# Fitting a minibinder to a leucine patch on a CBS domain protein

How can a small protein grip a surface that is part grease and part charge? On this CBS domain-containing protein from Pseudonocardiaceae, the site combines helical leucines with arginines, a glutamate and a stretch of loop. Covering leucines releases water favorably, but any polar group buried along the way needs a new partner.

The target sequence: MELATAPVISIDDETDALAALRAMHTNQIRHLPVLSAGSCVGIVSETDLLTGLLTRTRGPLPTCGELCRRPAPSVDERASRAHVARVMRESASDAVVVWSGRHVVGVLTAVDLVRSLVQEGETP

The starting design, a 79-residue minibinder: SEDDDISEATRNLIELIRFLYEVLKSNGMESKFSNFDEESGREYTSLEEAVEQAERMSRRQLVALIRRLIELHDELMRQ

All structures and binding outcomes here were computed, and none was measured in an experiment. A script chose mutations in the binder, and each mutant was built on and compared with the incumbent, the best design so far.

## 1. Glu15Trp

Glu15Trp left the binder's predicted hold on the target far looser. Glu15, on binder helix 1, had formed a salt bridge with target Arg22. Tryptophan removed the charge and added bulk, either of which could explain why the mutant had no reliable binding pose.

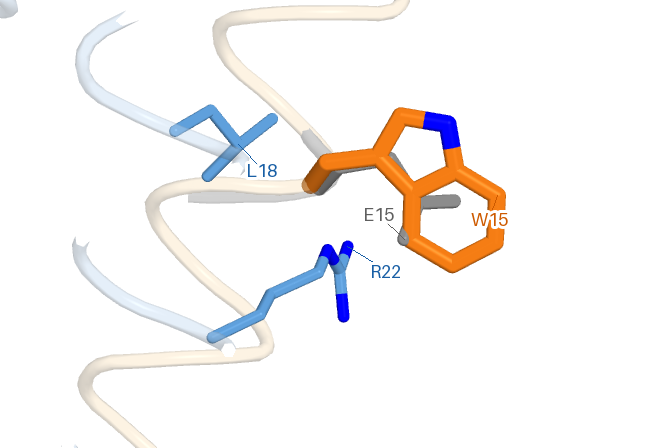
Glu15Trp laid onto the earlier pose, with the old side chain gray, the new one orange, and target Leu18 and Arg22 blue. The close-ups each come from a single predicted structure, whose polar contacts are dashed; the text goes by what most predictions agree on, which may be fewer bonds.

## 2. Leu13Gln + Phe19Met

With Leu13Gln + Phe19Met, expected affinity decreased. On helix 1, Leu13 had grazed target Leu53, while Phe19 had rested against target Leu21 and His25. The mutant could not be placed with confidence. A polar amide near the leucines or the missing aromatic ring might have been responsible.

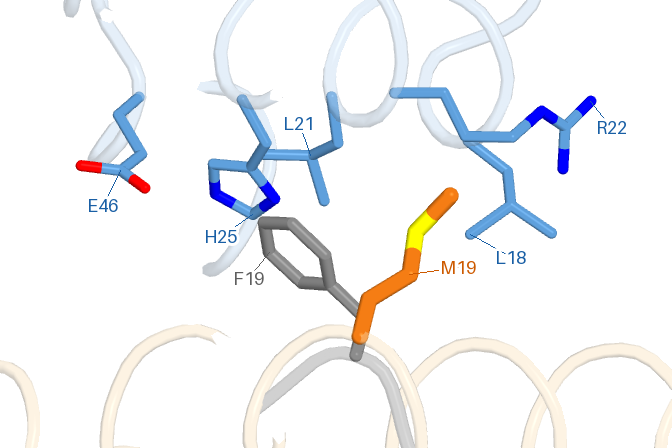
Phe19Met with target Leu18, Leu21, Arg22, His25 and Glu46.

## 3. Phe19Gln + Ile66Tyr

Phe19Gln + Ile66Tyr was predicted to make a far worse binder. It altered two nonpolar contacts: Phe19 against target Leu21 and His25, and helix 4's Ile66 against target Leu54. No convincing complex emerged, perhaps because glutamine was too polar or tyrosine too large.

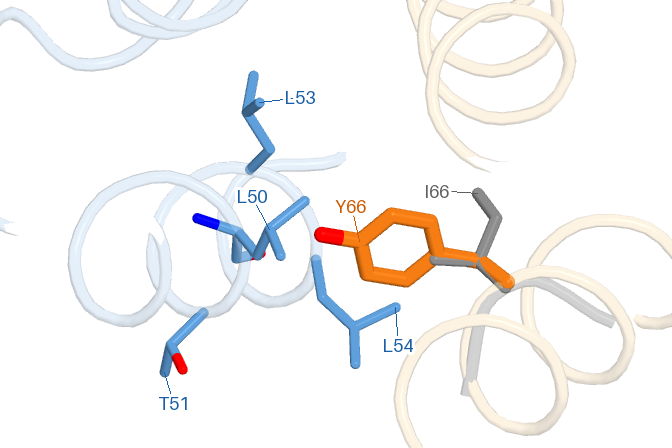
Ile66Tyr laid onto the earlier pose, with target Leu50, Thr51, Leu53 and Leu54.

## 4. Asn12Ile + Ile66Trp

Asn12Ile + Ile66Trp greatly weakened the modelled interface. Asn12 on helix 1 had leaned on target Leu61, and Ile66 on target Leu54, but the mutant's placement was uncertain. A second setback with a large ring at binder position 66 suggested limited room, although neither ring was tested alone.

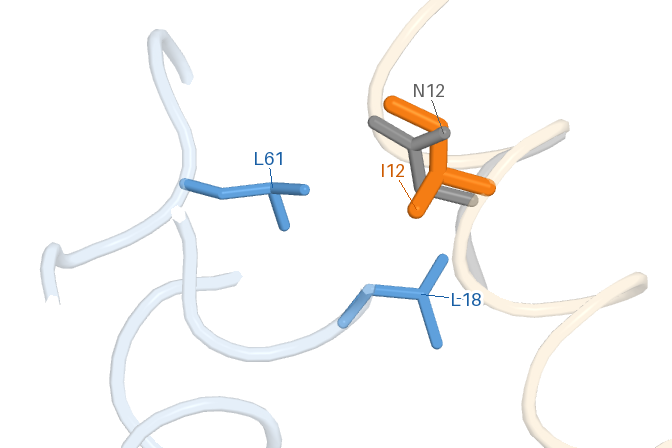
Asn12Ile laid onto the earlier pose, with target Leu18 and Leu61.

## 5. Leu13Val

The Leu13Val mutation severely compromised predicted affinity. Leu13 had only brushed target Leu53, yet valine left no dependable pose. That light contact hardly explained so large a loss, though valine's shorter reach and poorer fit in helices may have mattered. The starting design remained the incumbent.

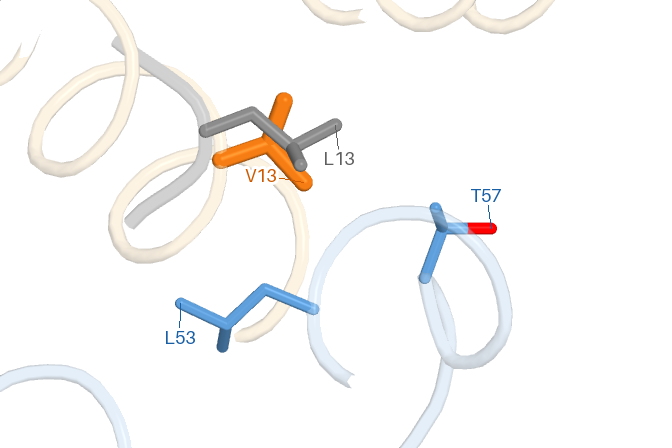
Leu13Val with target Leu53 and Thr57.

## 6. Leu13Phe + Arg59Ile

Leu13Phe + Arg59Ile tightened the binder's computed hold. Where Leu13 had skimmed target Leu53, Phe13 settled against target Leu54 and Thr57. On helix 4, Arg59 had touched target Thr57, whereas Ile59 made no consistent contact, and Ile70 lost its packing against target Leu50.

The larger ring plausibly covered nonpolar surface that leucine could not reach, although the two mutations were not separated. Both entered the new incumbent.

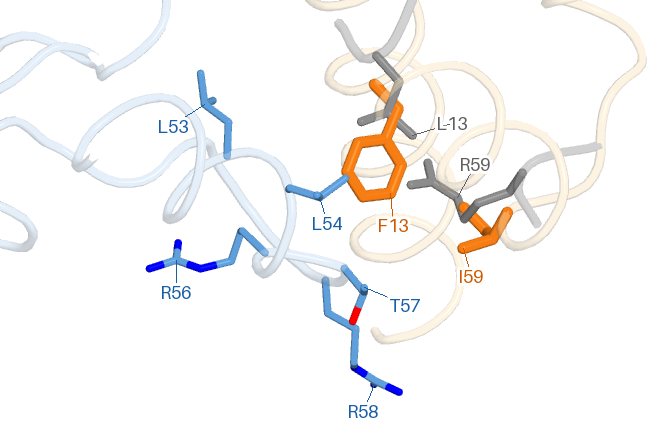
Leu13Phe + Arg59Ile with target Leu53, Leu54, Arg56, Thr57 and Arg58.

## 7. Asp5Gly + Glu48Ala

With Asp5Gly + Glu48Ala, predicted affinity fell. Asp5 on helix 1 had lightly touched target Arg58 and Gly59, and glycine kept no lasting contact. Position 48, on binder helix 3, engaged the target in neither form. Binder Ile70 gained contacts with target Leu50 and Leu54, while binder Val63 lost the latter. Glycine may have loosened helix 1, but the cause was unclear.

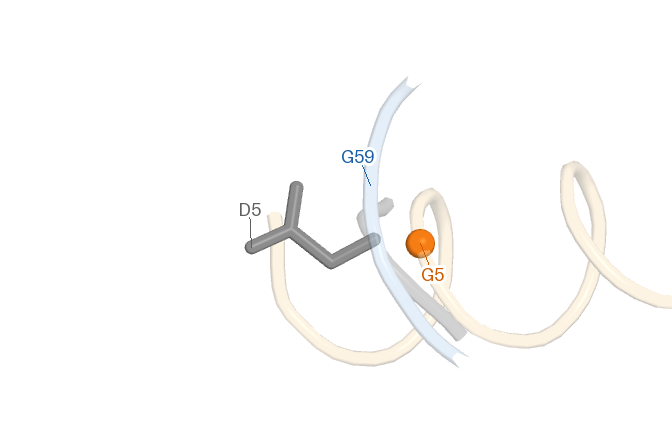
Asp5Gly with target Gly59.

## 8. His73Tyr

His73Tyr yielded a better predicted binder. His73, on helix 4, had both packed against and hydrogen-bonded to target Glu46. Tyr73 kept those interactions and also reached target Leu50. Tyrosine seemed to suit this boundary, offering a hydroxyl for the carboxylate and a ring for the leucine. It was carried forward.

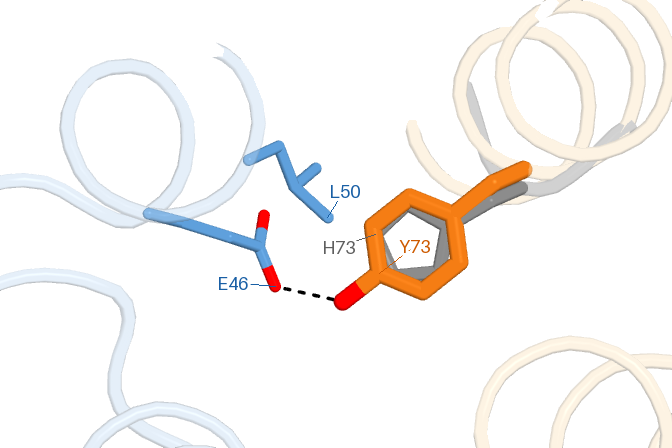
His73Tyr with target Glu46 and Leu50.

## 9. Asp5Trp

According to the model, Asp5Trp weakened the interface sharply. Asp5 had made glancing contact with target Arg58 and Gly59, and with tryptophan no trustworthy pose remained. The rigid indole may have been too bulky beside this loop.

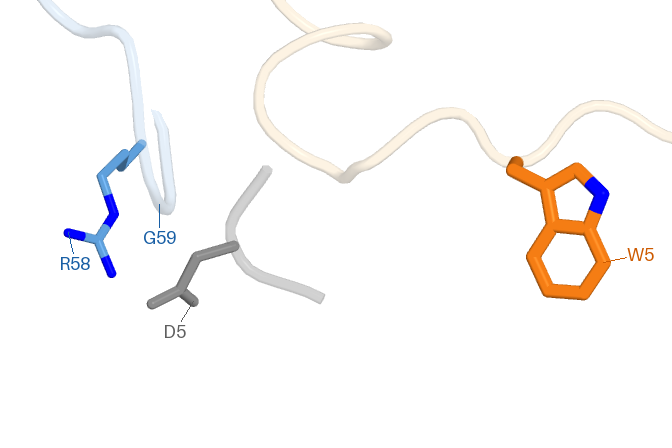
Asp5Trp laid onto the earlier pose, with target Arg58 and Gly59.

## 10. Phe13Arg + Glu15Tyr

Phe13Arg + Glu15Tyr badly compromised computed affinity. Arg13 traded packing against target Leu54 and Thr57 for hydrogen bonds to the backbone of target Arg56 and Thr57. Tyr15 merely grazed target Leu18 and Arg22, as Glu15 did by this stage.

Binder Glu2, Ala9 and Val63 also lost their packing against target Arg58, Thr57 and Leu54, respectively. The new hydrogen bonds apparently could not repay those losses.

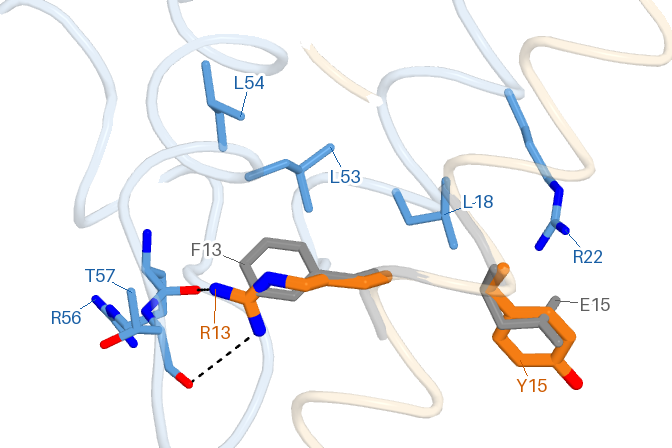
Phe13Arg + Glu15Tyr with target Leu18, Arg22, Leu54, Arg56 and Thr57.

## 11. Asp5Met + Leu16Phe

Asp5Met + Leu16Phe left the predicted hold tighter. In place of aspartate's faint touch, Met5 lay against target Arg58 and Gly59 and shared a backbone-to-backbone hydrogen bond with that glycine. Further along helix 1, Phe16 kept leucine's contact with target Leu53 and added target Leu50. Binder Ile70 gained packing against target Leu54, while binder Glu2 stopped packing against target Arg58.

Either a closer fit to the loop or wider coverage of the leucines could have helped. Both mutations joined the incumbent.

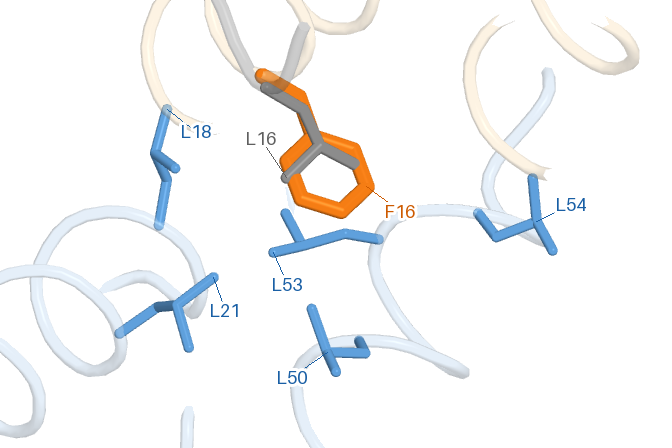
Leu16Phe with target Leu18, Leu21, Leu50, Leu53 and Leu54.

## 12. Leu20Val + Asp74Tyr

With Leu20Val + Asp74Tyr, expected affinity dropped steeply. Leu20 on helix 1 and Asp74 on helix 4 had each just reached target Leu50, and the mutant had no clear binding pose. Such marginal contacts did not explain the size of the drop.

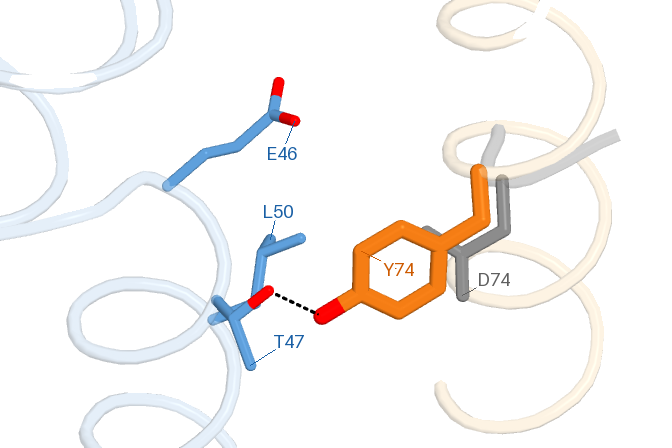
Asp74Tyr with target Glu46, Thr47 and Leu50.

## 13. Glu2Asp + Phe16His

Glu2Asp + Phe16His came out as a far worse binder in the prediction. Glu2, at the start of helix 1, had formed a salt bridge with target Arg58, and Phe16 had covered target Leu50 and Leu53. The mutant could not be positioned reliably. Polar histidine seemed a poor partner for leucines, though the shorter acid might also have contributed.

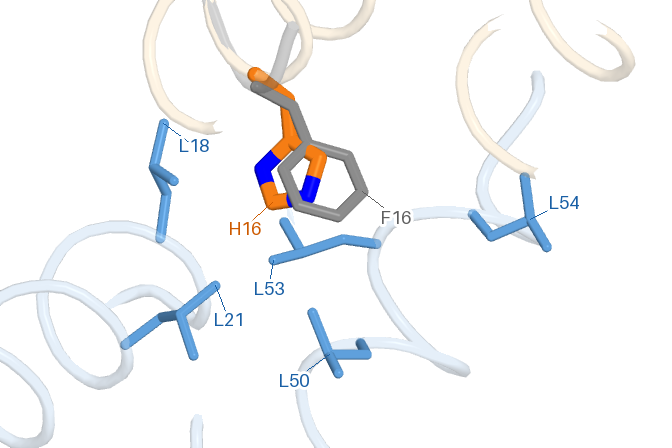
Phe16His laid onto the earlier pose, with target Leu18, Leu21, Leu50, Leu53 and Leu54.

## 14. Glu2Asp + Asn12Met

The model indicated a much weaker interface for Glu2Asp + Asn12Met. Besides touching target Leu61, Asn12 had by now formed a hydrogen bond to the backbone of target Gly59, which methionine's side chain could not donate. That loss, or a disturbed salt bridge to target Arg58, may explain the lack of a credible pose.

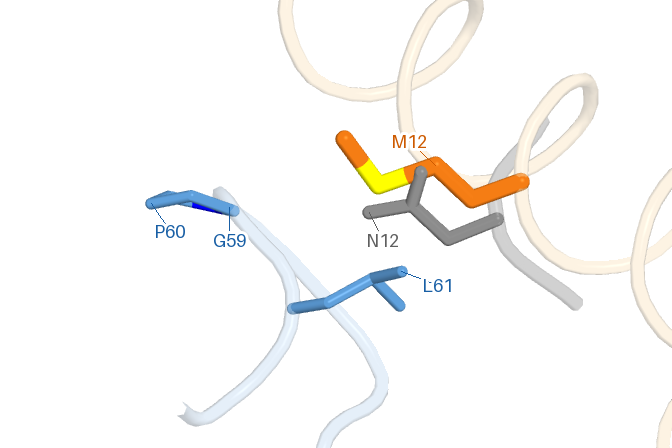
Asn12Met with target Gly59, Pro60 and Leu61.

## 15. Arg67Lys + Asp74Gln

Arg67Lys + Asp74Gln boosted predicted affinity. On helix 4, Lys67 lay against target Leu54 as arginine had, while Gln74 turned aspartate's slight contact with target Leu50 into real packing. A longer, uncharged side chain plausibly suited that leucine better, though lysine's share was unknown. The pair was carried forward.

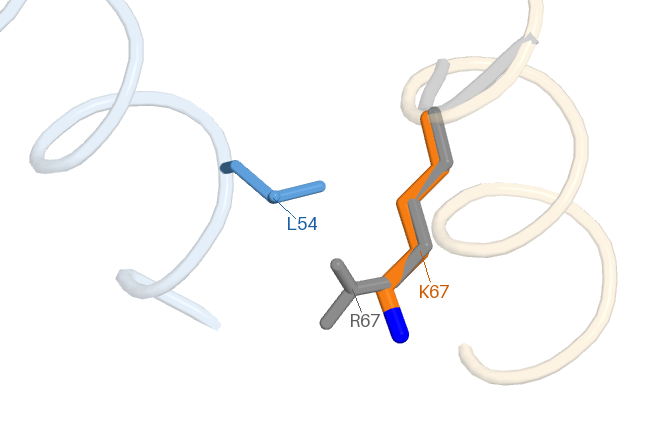
Arg67Lys with target Leu54.

## 16. Met5Gly + Leu47Met

Met5Gly + Leu47Met left the computed hold about as it was. Gly5 gave up methionine's packing and backbone hydrogen bond with target Gly59, and position 47 on binder helix 3 had no stable contact before or after. The Met5 contacts thus looked dispensable in this setting, but the incumbent stayed.

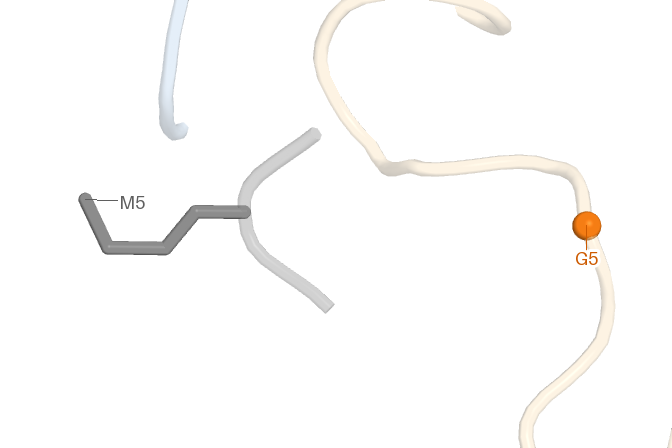
Met5Gly with the old binder laid onto the new pose and no target residue close enough to draw.

## 17. Glu2Asp + Glu38Pro

With Glu2Asp + Glu38Pro, expected affinity stayed roughly put, and neither mutation was kept. Asp2 preserved the salt bridge with target Arg58, while position 38 on binder helix 2 made no persistent contact either way. This tolerance pointed to Phe16His and Asn12Met as the likelier causes of the losses in mutants 13 and 14.

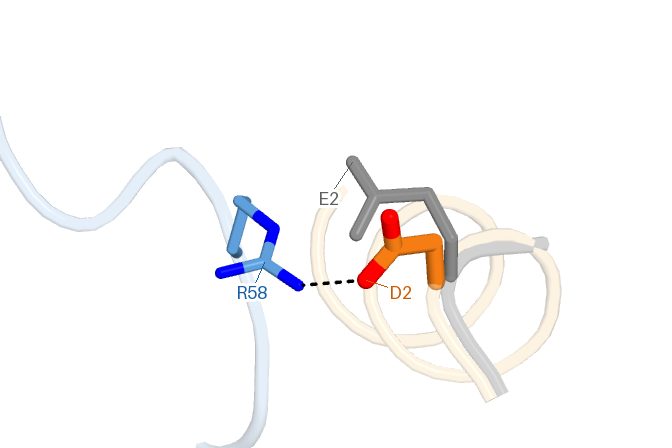
Glu2Asp with target Arg58.

## 18. Asp3Glu

Asp3Glu was predicted to be an essentially neutral change. Neither acid, near the start of helix 1, held a steady contact with the target, so the extra methylene presumably had little to affect. The incumbent was retained.

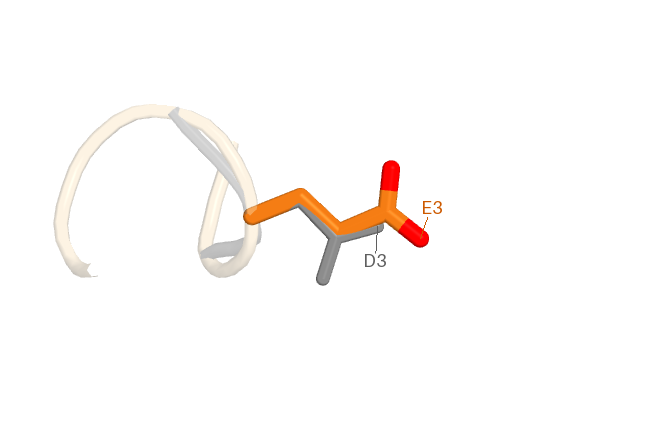
Asp3Glu, with no target residue close enough to draw.

## What this target wants

The best design was mutant 15, predicted to bind far better than the start and modelled with a confident interface. It carried Asp5Met + Leu13Phe + Leu16Phe + Arg59Ile + Arg67Lys + His73Tyr + Asp74Gln.

Its sequence: SEDDMISEATRNFIEFIRFLYEVLKSNGMESKFSNFDEESGREYTSLEEAVEQAERMSIRQLVALIKRLIELYQELMRQ

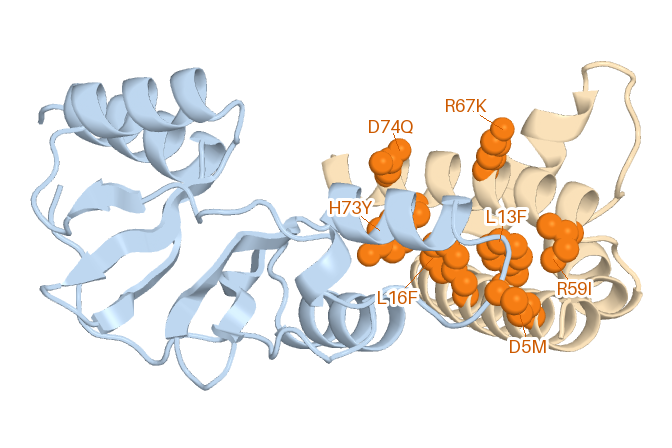
The final complex, with the target pale blue, the binder pale orange and side chains that differ from the start as orange spheres.

The predictions favored broad nonpolar coverage from two binder helices. On helix 1, Phe13 covered target Leu54, Arg56 and Thr57, Phe16 covered target Leu50 and Leu53, and Phe19 spanned target Leu18, Leu21, Arg22 and His25. From helix 4, the aliphatic chains of Val63, Ile66, Lys67 and Ile70 gathered around target Leu54, while neutral Gln74 met target Leu50 and Ile59 now reached target Thr57.

At the edges, they favored matched polar partners: tyrosine at binder position 73 for target Glu46, asparagine at 12 for the backbone of target Gly59, and either acid at 2 for target Arg58.

They disfavored valine at binder position 13 and tryptophan at 5 or 15, each tested alone. Paired mutations argued more tentatively against polar residues at 13, 16 or 19, losing the ring at 19, large aromatics at 66, and nonpolar replacements at 12. Aromatic rings appeared to pay off where they extended an existing contact across the target's leucines.